Shaping a helical minibinder against a Nocardia YbaB/EbfC protein

The starting design is a 92-residue minibinder with two helices, set against a YbaB/EbfC family nucleoid-associated protein from Nocardia.

Target: MKTMGVSRVAISNPDELNDLVNKTFDQIKAFEDRAHSALLHASTQSFTGTSRDKQVTATVSGDGRMVLGVRLERGFGDLSRPAWALADDIDIACAGIVEAIRDARRQAVSNSIQQLAREFPEAFELLKDLEQ

Starting design: NAVEIIKLIPEILYVQIVILLVMKLIKAVKFLIRDYERALRDSDDDDDDDPEDKKELKKDLKFMKKYEKFFKKLIKDLKKEQKKLIKELKKL

Modelled complex:
């Protein structure tokens, strides 16, 4: 965190101390407002993930909670095949759907963290030091 | 769980920011207290017949020490909350 516009604390009396205290708590409120706005913005986005075989794509909301859509590639589940082969196709599709949703959700988490890190880079550096 | 991590990180960042800002306030008030205590010591060494000035310095010093006590308690409480939040994050 930079000094927030105060290059050195040069206060000489209690009135200046009181002004510094008030300005500091105003900065705390501003941080709270900016963090809330950044996360709200992130929640309005969407992210698209894919399965490992690229046969399935899934789109989730920016907070990762809602599945907005799922798409299977053309030719998936070829109906000209015997019915018993279609059962395997269904299992593969289900696994691909799960993979694609997980991939989309991982992107949503990464984006939310990135937006917070962009707003508050010094605080995130200190958070890395606390991870241990 | 990724969703729960998104909820917890902003709270940890908020607490960290408040701790940093309050620590700067503690530093500021400590320097001011130091200057006032020196001024009072100098007044005690002189034959200073201006009791209203000395009374005002003592009043200001008491006010600043009240701020210092408040900020130190706040830091202690915030560090306790930070440890709780970090433990919750490590469970995820």
């Amino acid at each position: 965190m930079k000094t927030m516009g105060v290059s050195r604390v040069a206060i000489s009396n209690p009135d200046e101390l009181n002004d510094l205290v008030n300005k500091t708590f105003d900065q705390i409120k501003a941080f709270e407002d900016r963090a809330h706005s950044a996360l709200l913005h992130a929640s309005t986005q969407s992210f698209t993930g894919t399965s490992r075989d690229k046969q399935v794509t899934a789109t989730v909301s920016g907070d990762g909670r809602m599945v907005l859509g799922v798409r299977l590639e053309r030719g998936f589940g070829d109906l000209s095949r015997p019915a018993w082969a279609l059962a395997d196709d269904i299992d593969i599709a289900c696994a691909g759907i799960v993979e694609a949703i997980r991939d989309a959700r991982r992107q949503a988490v990464s984006n939310s963290i990135q937006q917070l890190a962009r707003e508050f880079p010094e605080a995130f550096e200190l958070l890395k030091d606390l991870e241990q | 769980n990724a969703v729960e991590i998104i909820k917890l990180i902003p709270e940890i960042l908020y607490v960290q920011i408040v701790i940093l800002l309050v620590m700067k306030l503690i530093k500021a008030v400590k320097f001011l207290i130091r200057d006032y205590e020196r001024a009072l010591r100098d007044s005690d060494d002189d034959d200073d017949d201006d009791p209203e000035d000395k009374k005002e310095l003592k009043k200001d010093l008491k006010f600043m020490k009240k701020y210092e006590k408040f900020f130190k308690k706040l830091i202690k409480d915030l560090k306790k909350e930070q440890k709780k939040l970090i433990k919750e994050l490590k469970k995820l």

The binder's first helix makes most of the contact, laying largely nonpolar side chains along the target's helices. From its second helix, Tyr67 hydrogen-bonds to the target's Asn18. All structures and effects on binding here are computed, not measured. Each variant is built on the current lead, initially this design, and compared with it.

What is the likely effect of tryptophan in place of Val3, alanine in place of Pro10 and glutamine in place of Leu20? A predicted gain in binding, so all three carry forward. Trp3 keeps the contact with the target's Arg65, adds Asp63 and forms a backbone hydrogen bond with it. Ala10 and Gln20 make less contact than their predecessors, although removing a proline may steady the helix. No single substitution can take the credit.

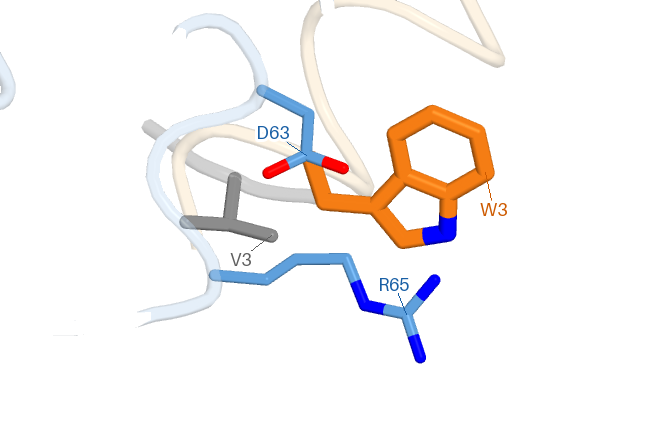
Tryptophan in place of Val3 near target Asp63 and Arg65, with the old side chain gray, the new one orange and target residues blue. Only one of the repeated predictions is pictured each time, with dashes for its possible hydrogen bonds; the text follows the consensus of the predictions, so the two can differ.

Which binds more tightly, the current lead or a variant with valine in place of Ile6, lysine in place of Val18 and tyrosine in place of Met64? The lead, by a wide predicted margin. Lys18 gains a salt bridge to the target's Glu32, Tyr64 hydrogen-bonds to the backbone of target Asn13, and Val6 adds target Leu39. Trp3 loses its hydrogen bond and some packing disappears elsewhere, but the contacts hardly explain so large a drop.

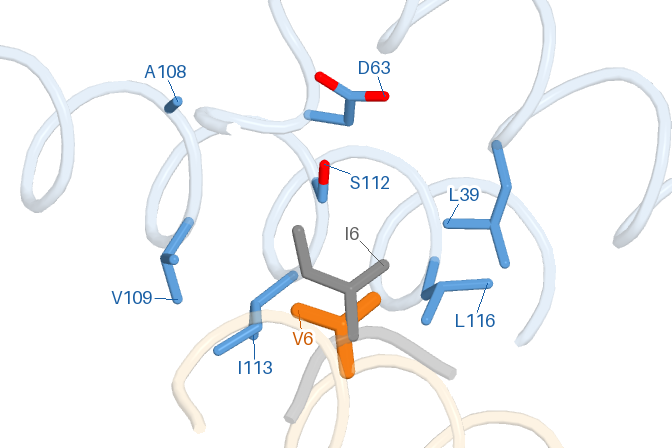
Valine in place of Ile6, with target Leu39, Val109 and Ser112.

What should we expect from threonine in place of Val29 and tyrosine in place of Met64? Severely impaired binding is predicted, with no reliable placement on the target. Val29 rests against the target's Leu17, which may suit a polar threonine poorly. Tyr64 has now appeared in two heavy losses, making its bulk a suspect, though never in isolation.

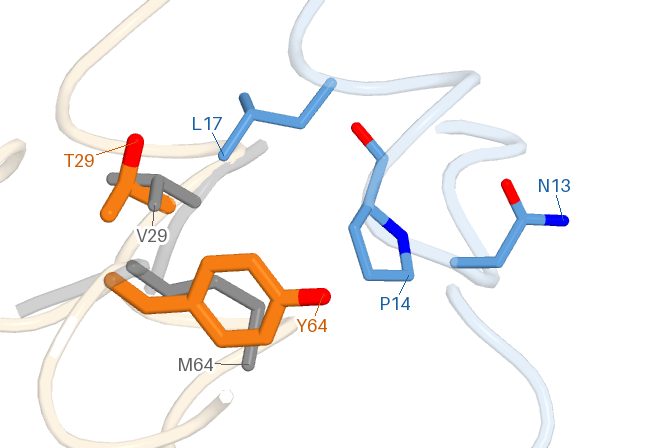
Tyrosine in place of Met64 and threonine in place of Val29, with target Asn13, Pro14 and Leu17.

What happens with methionine in place of Leu13, tryptophan in place of Tyr14 and tyrosine in place of Phe31? Predicted binding is roughly unchanged, and the lead stays. Flexible Met13 keeps leucine's nonpolar partners and adds the target's Phe120. Trp14 meets target Ile28 and Glu32 just as tyrosine does, while Tyr31 lets go of target Val9.

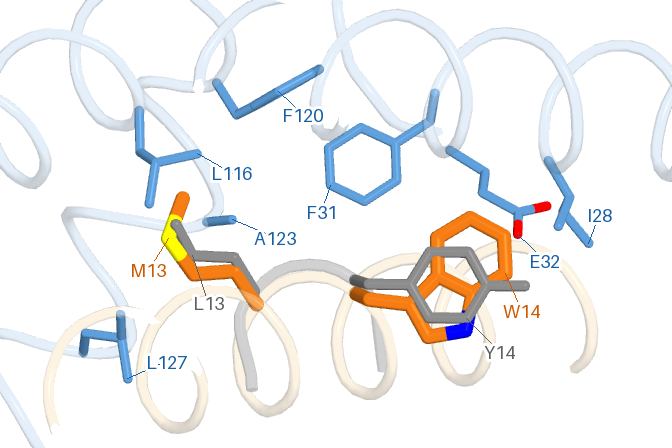
Methionine in place of Leu13 and tryptophan in place of Tyr14, with target Ile28, Glu32, Leu116 and Phe120.

Would binding strengthen with phenylalanine in place of Leu13, asparagine in place of Leu25 and glutamate in place of Ala28? No, it is predicted to weaken sharply, and the modelled arrangement becomes uncertain. Leu25 covers the target's Leu20, Val21 and Thr24, and Ala28 touches target Ile11. Polar replacements there probably pay a price for shedding water, and a rigid ring may fit poorly at position 13.

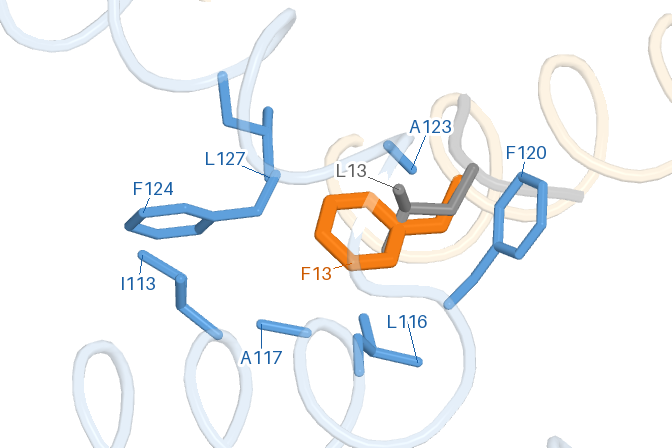
Phenylalanine in place of Leu13, with target Leu116, Ala123, Phe124 and Leu127.

How is binding likely to respond to isoleucine in place of Gln16, lysine in place of Val18 and histidine in place of Lys24? With a predicted gain, and this variant becomes the current lead. Ile16 extends glutamine's reach to the target's Leu127 and Leu130, a natural setting for a hydrocarbon side chain. His24 finds target Val6, and Lys18 stays against target Ile28. Lysine at 18 therefore need not be harmful, despite its part in an earlier loss.

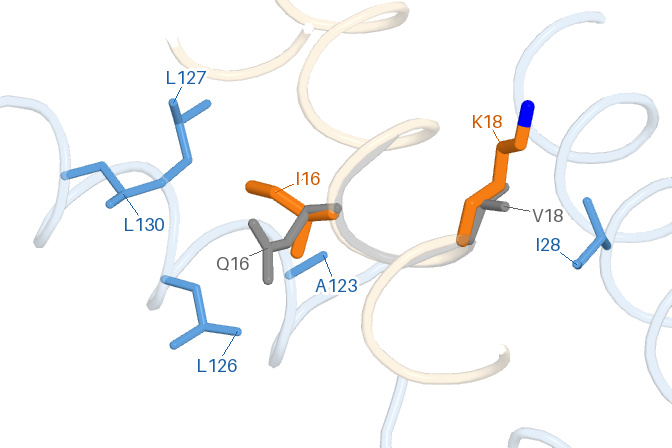
Isoleucine in place of Gln16 and lysine in place of Val18, with target Ile28, Leu126, Leu127 and Leu130.

Which holds the target better, the current lead or a variant with histidine in place of Tyr36 and tyrosine in place of Gln82? The lead is predicted to be far stronger. Tyr82 trades packing on the target's Leu130 for a hydrogen bond to Glu131, and His36 retains only a glancing contact with target Ser12. Leu32 also loses target Asn13. The new bond apparently cannot offset these changes.

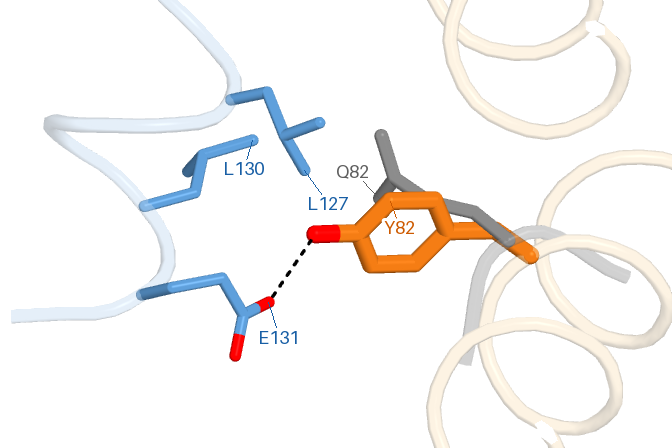
Tyrosine in place of Gln82, with target Leu127, Leu130 and Glu131.

What outcome is expected for leucine in place of Tyr36 and phenylalanine in place of Tyr67? Much poorer predicted binding, without a dependable model of the complex. Phenylalanine lacks the hydroxyl that lets Tyr67 bond to the target's Asn18. Yet both variants replacing Tyr36 fare badly, so that residue may matter more than its light contacts suggest.

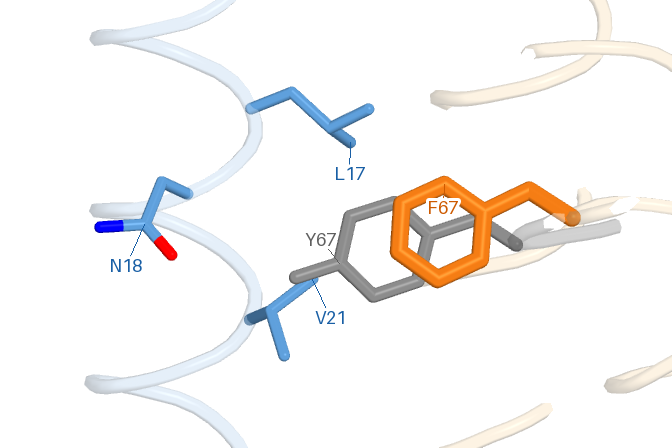
Phenylalanine in place of Tyr67, with target Leu17, Asn18 and Val21.

What happens if we choose glutamine in place of Lys7 and glycine in place of Ile12? Predicted binding improves, and both are kept. Gln7 just brushes the target's Leu39, while Gly12 gives up most of the contact with target Leu127. Elsewhere, Lys18 forms a salt bridge with target Glu32 and Leu89 reaches Leu127. Removing bulk may let the helices settle differently, but the local contacts do not explain the gain.

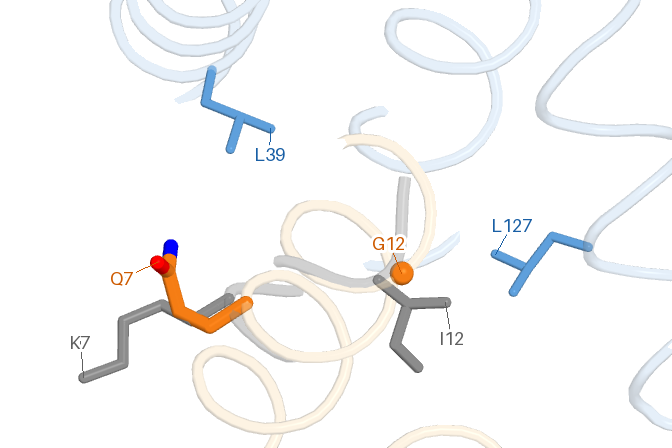
Glycine in place of Ile12 and glutamine in place of Lys7, with target Leu39 and Leu127.

Would the binder grip harder with asparagine in place of Leu21, lysine in place of Leu25 and glutamate in place of Asp60? No, the prediction is far weaker, with no trustworthy binding position. Leu21 lies against the target's Met4, Ile28 and Phe31, and Leu25 against its Leu20 and Val21. Burying an amide and a charge there seems a likelier cause than lengthening the acid beside target Pro14.

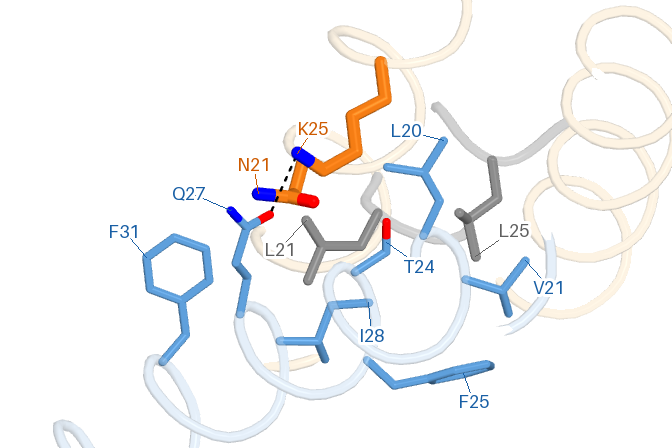
Asparagine in place of Leu21 and lysine in place of Leu25, with target Leu20, Val21, Ile28 and Phe31.

What is the likely effect of threonine in place of Ile17, histidine in place of Asp60 and lysine in place of Leu89? A predicted loss, so the lead stands. Smaller, more polar Thr17 keeps the target's Phe31 but loses Met1 and Phe120. His60 still touches target Pro14, and Lys89 exchanges target Leu127 for a salt bridge with Glu131. The lost nonpolar contact plausibly outweighs that charge pair.

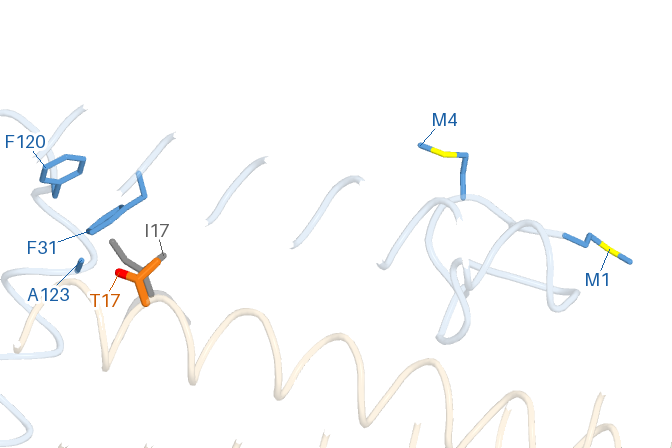
Threonine in place of Ile17, with target Met1, Phe31 and Phe120.

Which binds more tightly, the current lead or a variant with methionine in place of Ile9 and leucine in place of Gln82? Neither, as they look equivalent in prediction, and the lead is retained. Met9 reaches beyond the target's Ile113 to Phe124 and Leu127, while Leu82 keeps target Leu130. Lys18 loses its salt bridge and Ile16 slips off Leu130, so gains and losses may cancel.

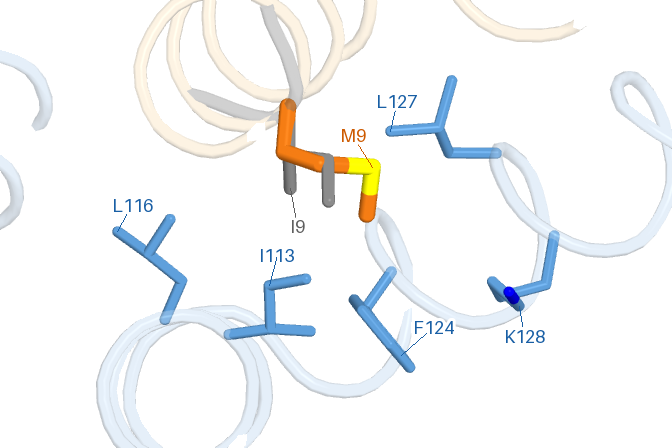
Methionine in place of Ile9, with target Ile113, Phe124 and Leu127.

What should we expect from tryptophan in place of Ile6, serine in place of Ala10 and alanine in place of Lys90? Greatly impaired binding is predicted, and the binder cannot be placed with confidence. Ile6 sits among the target's Leu39, Val109 and Ser112, where tryptophan may be too large. Ser10 also brings a hydroxyl near target leucines, and Ala90 removes the side chain that touches target Glu131.

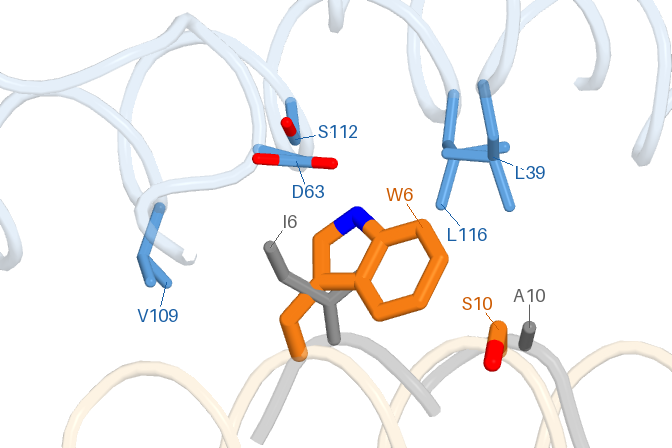
Tryptophan in place of Ile6 and serine in place of Ala10, with target Leu39, Val109, Ser112 and Leu116.

What happens with leucine in place of Tyr14, glutamine in place of Leu74 and glutamate in place of Leu89? Predicted binding improves, making this the current lead. Leu14 keeps the target's Glu32 and Ala35 and adds Phe31, while Ile9 and Ala10 pick up target Leu127 and Leu116, respectively. Gln74 has no steady partner, and Glu89 sits near the like charge of target Glu131. Better packing along the first helix is the more plausible explanation.

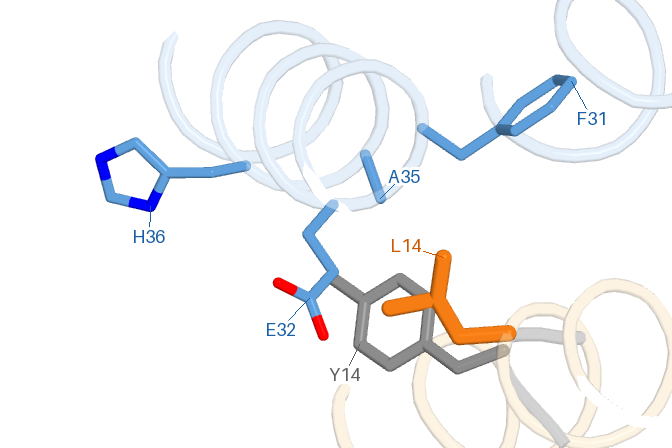
Leucine in place of Tyr14, with target Phe31, Glu32 and Ala35.

Would binding strengthen with phenylalanine in place of both Ile9 and Gly12, and isoleucine in place of Tyr67? No, it is expected to weaken. Phe9 adds the target's Phe124 and Phe12 presses on target Leu127, but Ile67 loses target Val21 and the hydrogen bond to Asn18. That bond is again a suspect, although the added rings could also crowd the interface.

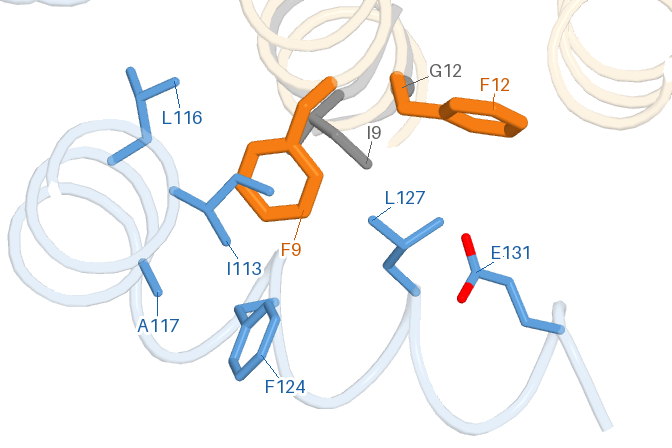
Phenylalanine in place of Ile9 and Gly12, with target Ile113, Phe124 and Leu127.

What is likely to follow from asparagine in place of Leu13, arginine in place of Leu14 and phenylalanine in place of Leu21? A large predicted loss, with no clear docking arrangement. Asn13 puts an amide among the target's Leu116, Phe124 and Leu127. Arg14 brings charge beside target Phe31, and Phe21 adds bulk where leucine meets target Ile28. Any of these could disturb the fit.

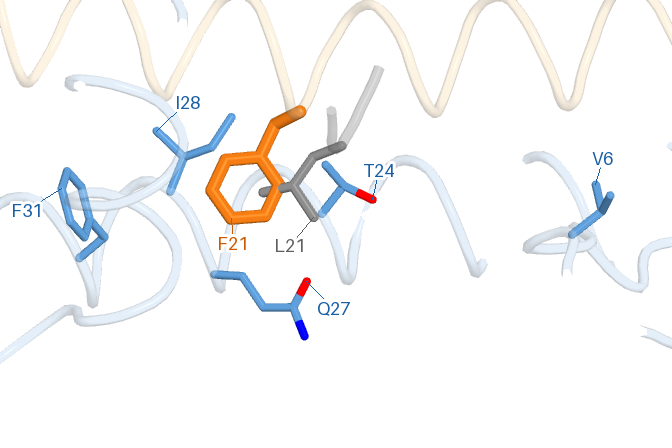
Phenylalanine in place of Leu21, with target Thr24, Ile28 and Phe31.

Which holds on better, the current lead or a variant with phenylalanine in place of Leu25, isoleucine in place of Leu32 and serine in place of Glu89? The lead, by a large predicted margin. Phe25 trades the target's Thr24 for Leu17, while Ile32 keeps only target Ile11, losing Ser12, Asn13 and Leu17. Ser89 replaces a charge repulsion with a hydrogen bond to target Glu131, to no net benefit. Shape seems to matter even among nonpolar residues.

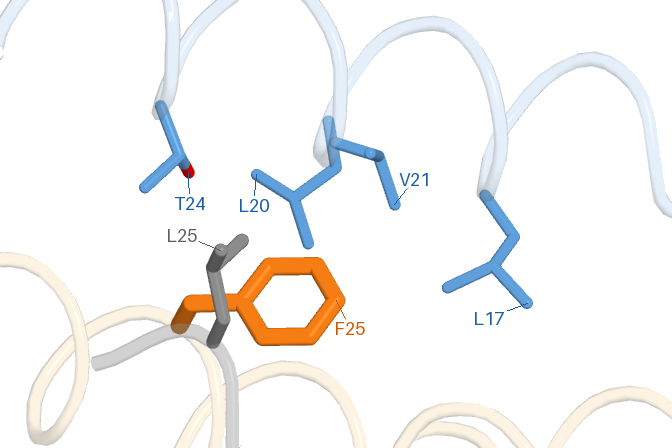
Phenylalanine in place of Leu25, with target Leu17, Leu20, Val21 and Thr24.

The best design overall is the variant that introduces Leu14, Gln74 and Glu89, and it also inherits Trp3, Gln7, Ala10, Gly12, Ile16, Lys18, Gln20 and His24. It is predicted to bind far better than the start, with a confidently modelled interface.

Final design: NAWEIIQLIAEGLLVIIKIQLVMHLIKAVKFLIRDYERALRDSDDDDDDDPEDKKELKKDLKFMKKYEKFFKKQIKDLKKEQKKLIKEEKKL

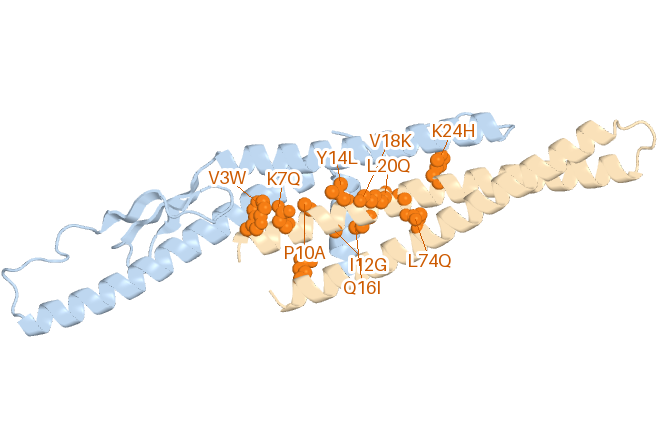
The final complex, with the target pale blue, the binder pale orange and side chains that differ from the start as orange spheres.

What does this target want? Since substitutions come in groups, each preference is an inference, but the predictions favor a long stripe of medium-sized aliphatic side chains. The binder's Ile6, Ile9, Leu13 and Ile16 cover the target from Val109 to Leu130, with methionine apparently tolerated at 9 and 13. Leu14, Ile17 and Leu21 gather around target Phe31, while Leu25, Val29 and Leu32 cover the stretch from target Ile11 to Thr24.

Around that stripe, the predictions favor the binder's Trp3 against target Asp63 and Arg65, small residues at 10 and 12, Lys18 near target Glu32, Tyr67 bonded to target Asn18, and keeping Tyr36 and Met64. They argue against polar side chains at binder positions 13, 17, 21, 25 and 29, against aromatic rings at 6, 13, 21 and 25, and against giving up nonpolar packing for a new hydrogen bond or salt bridge.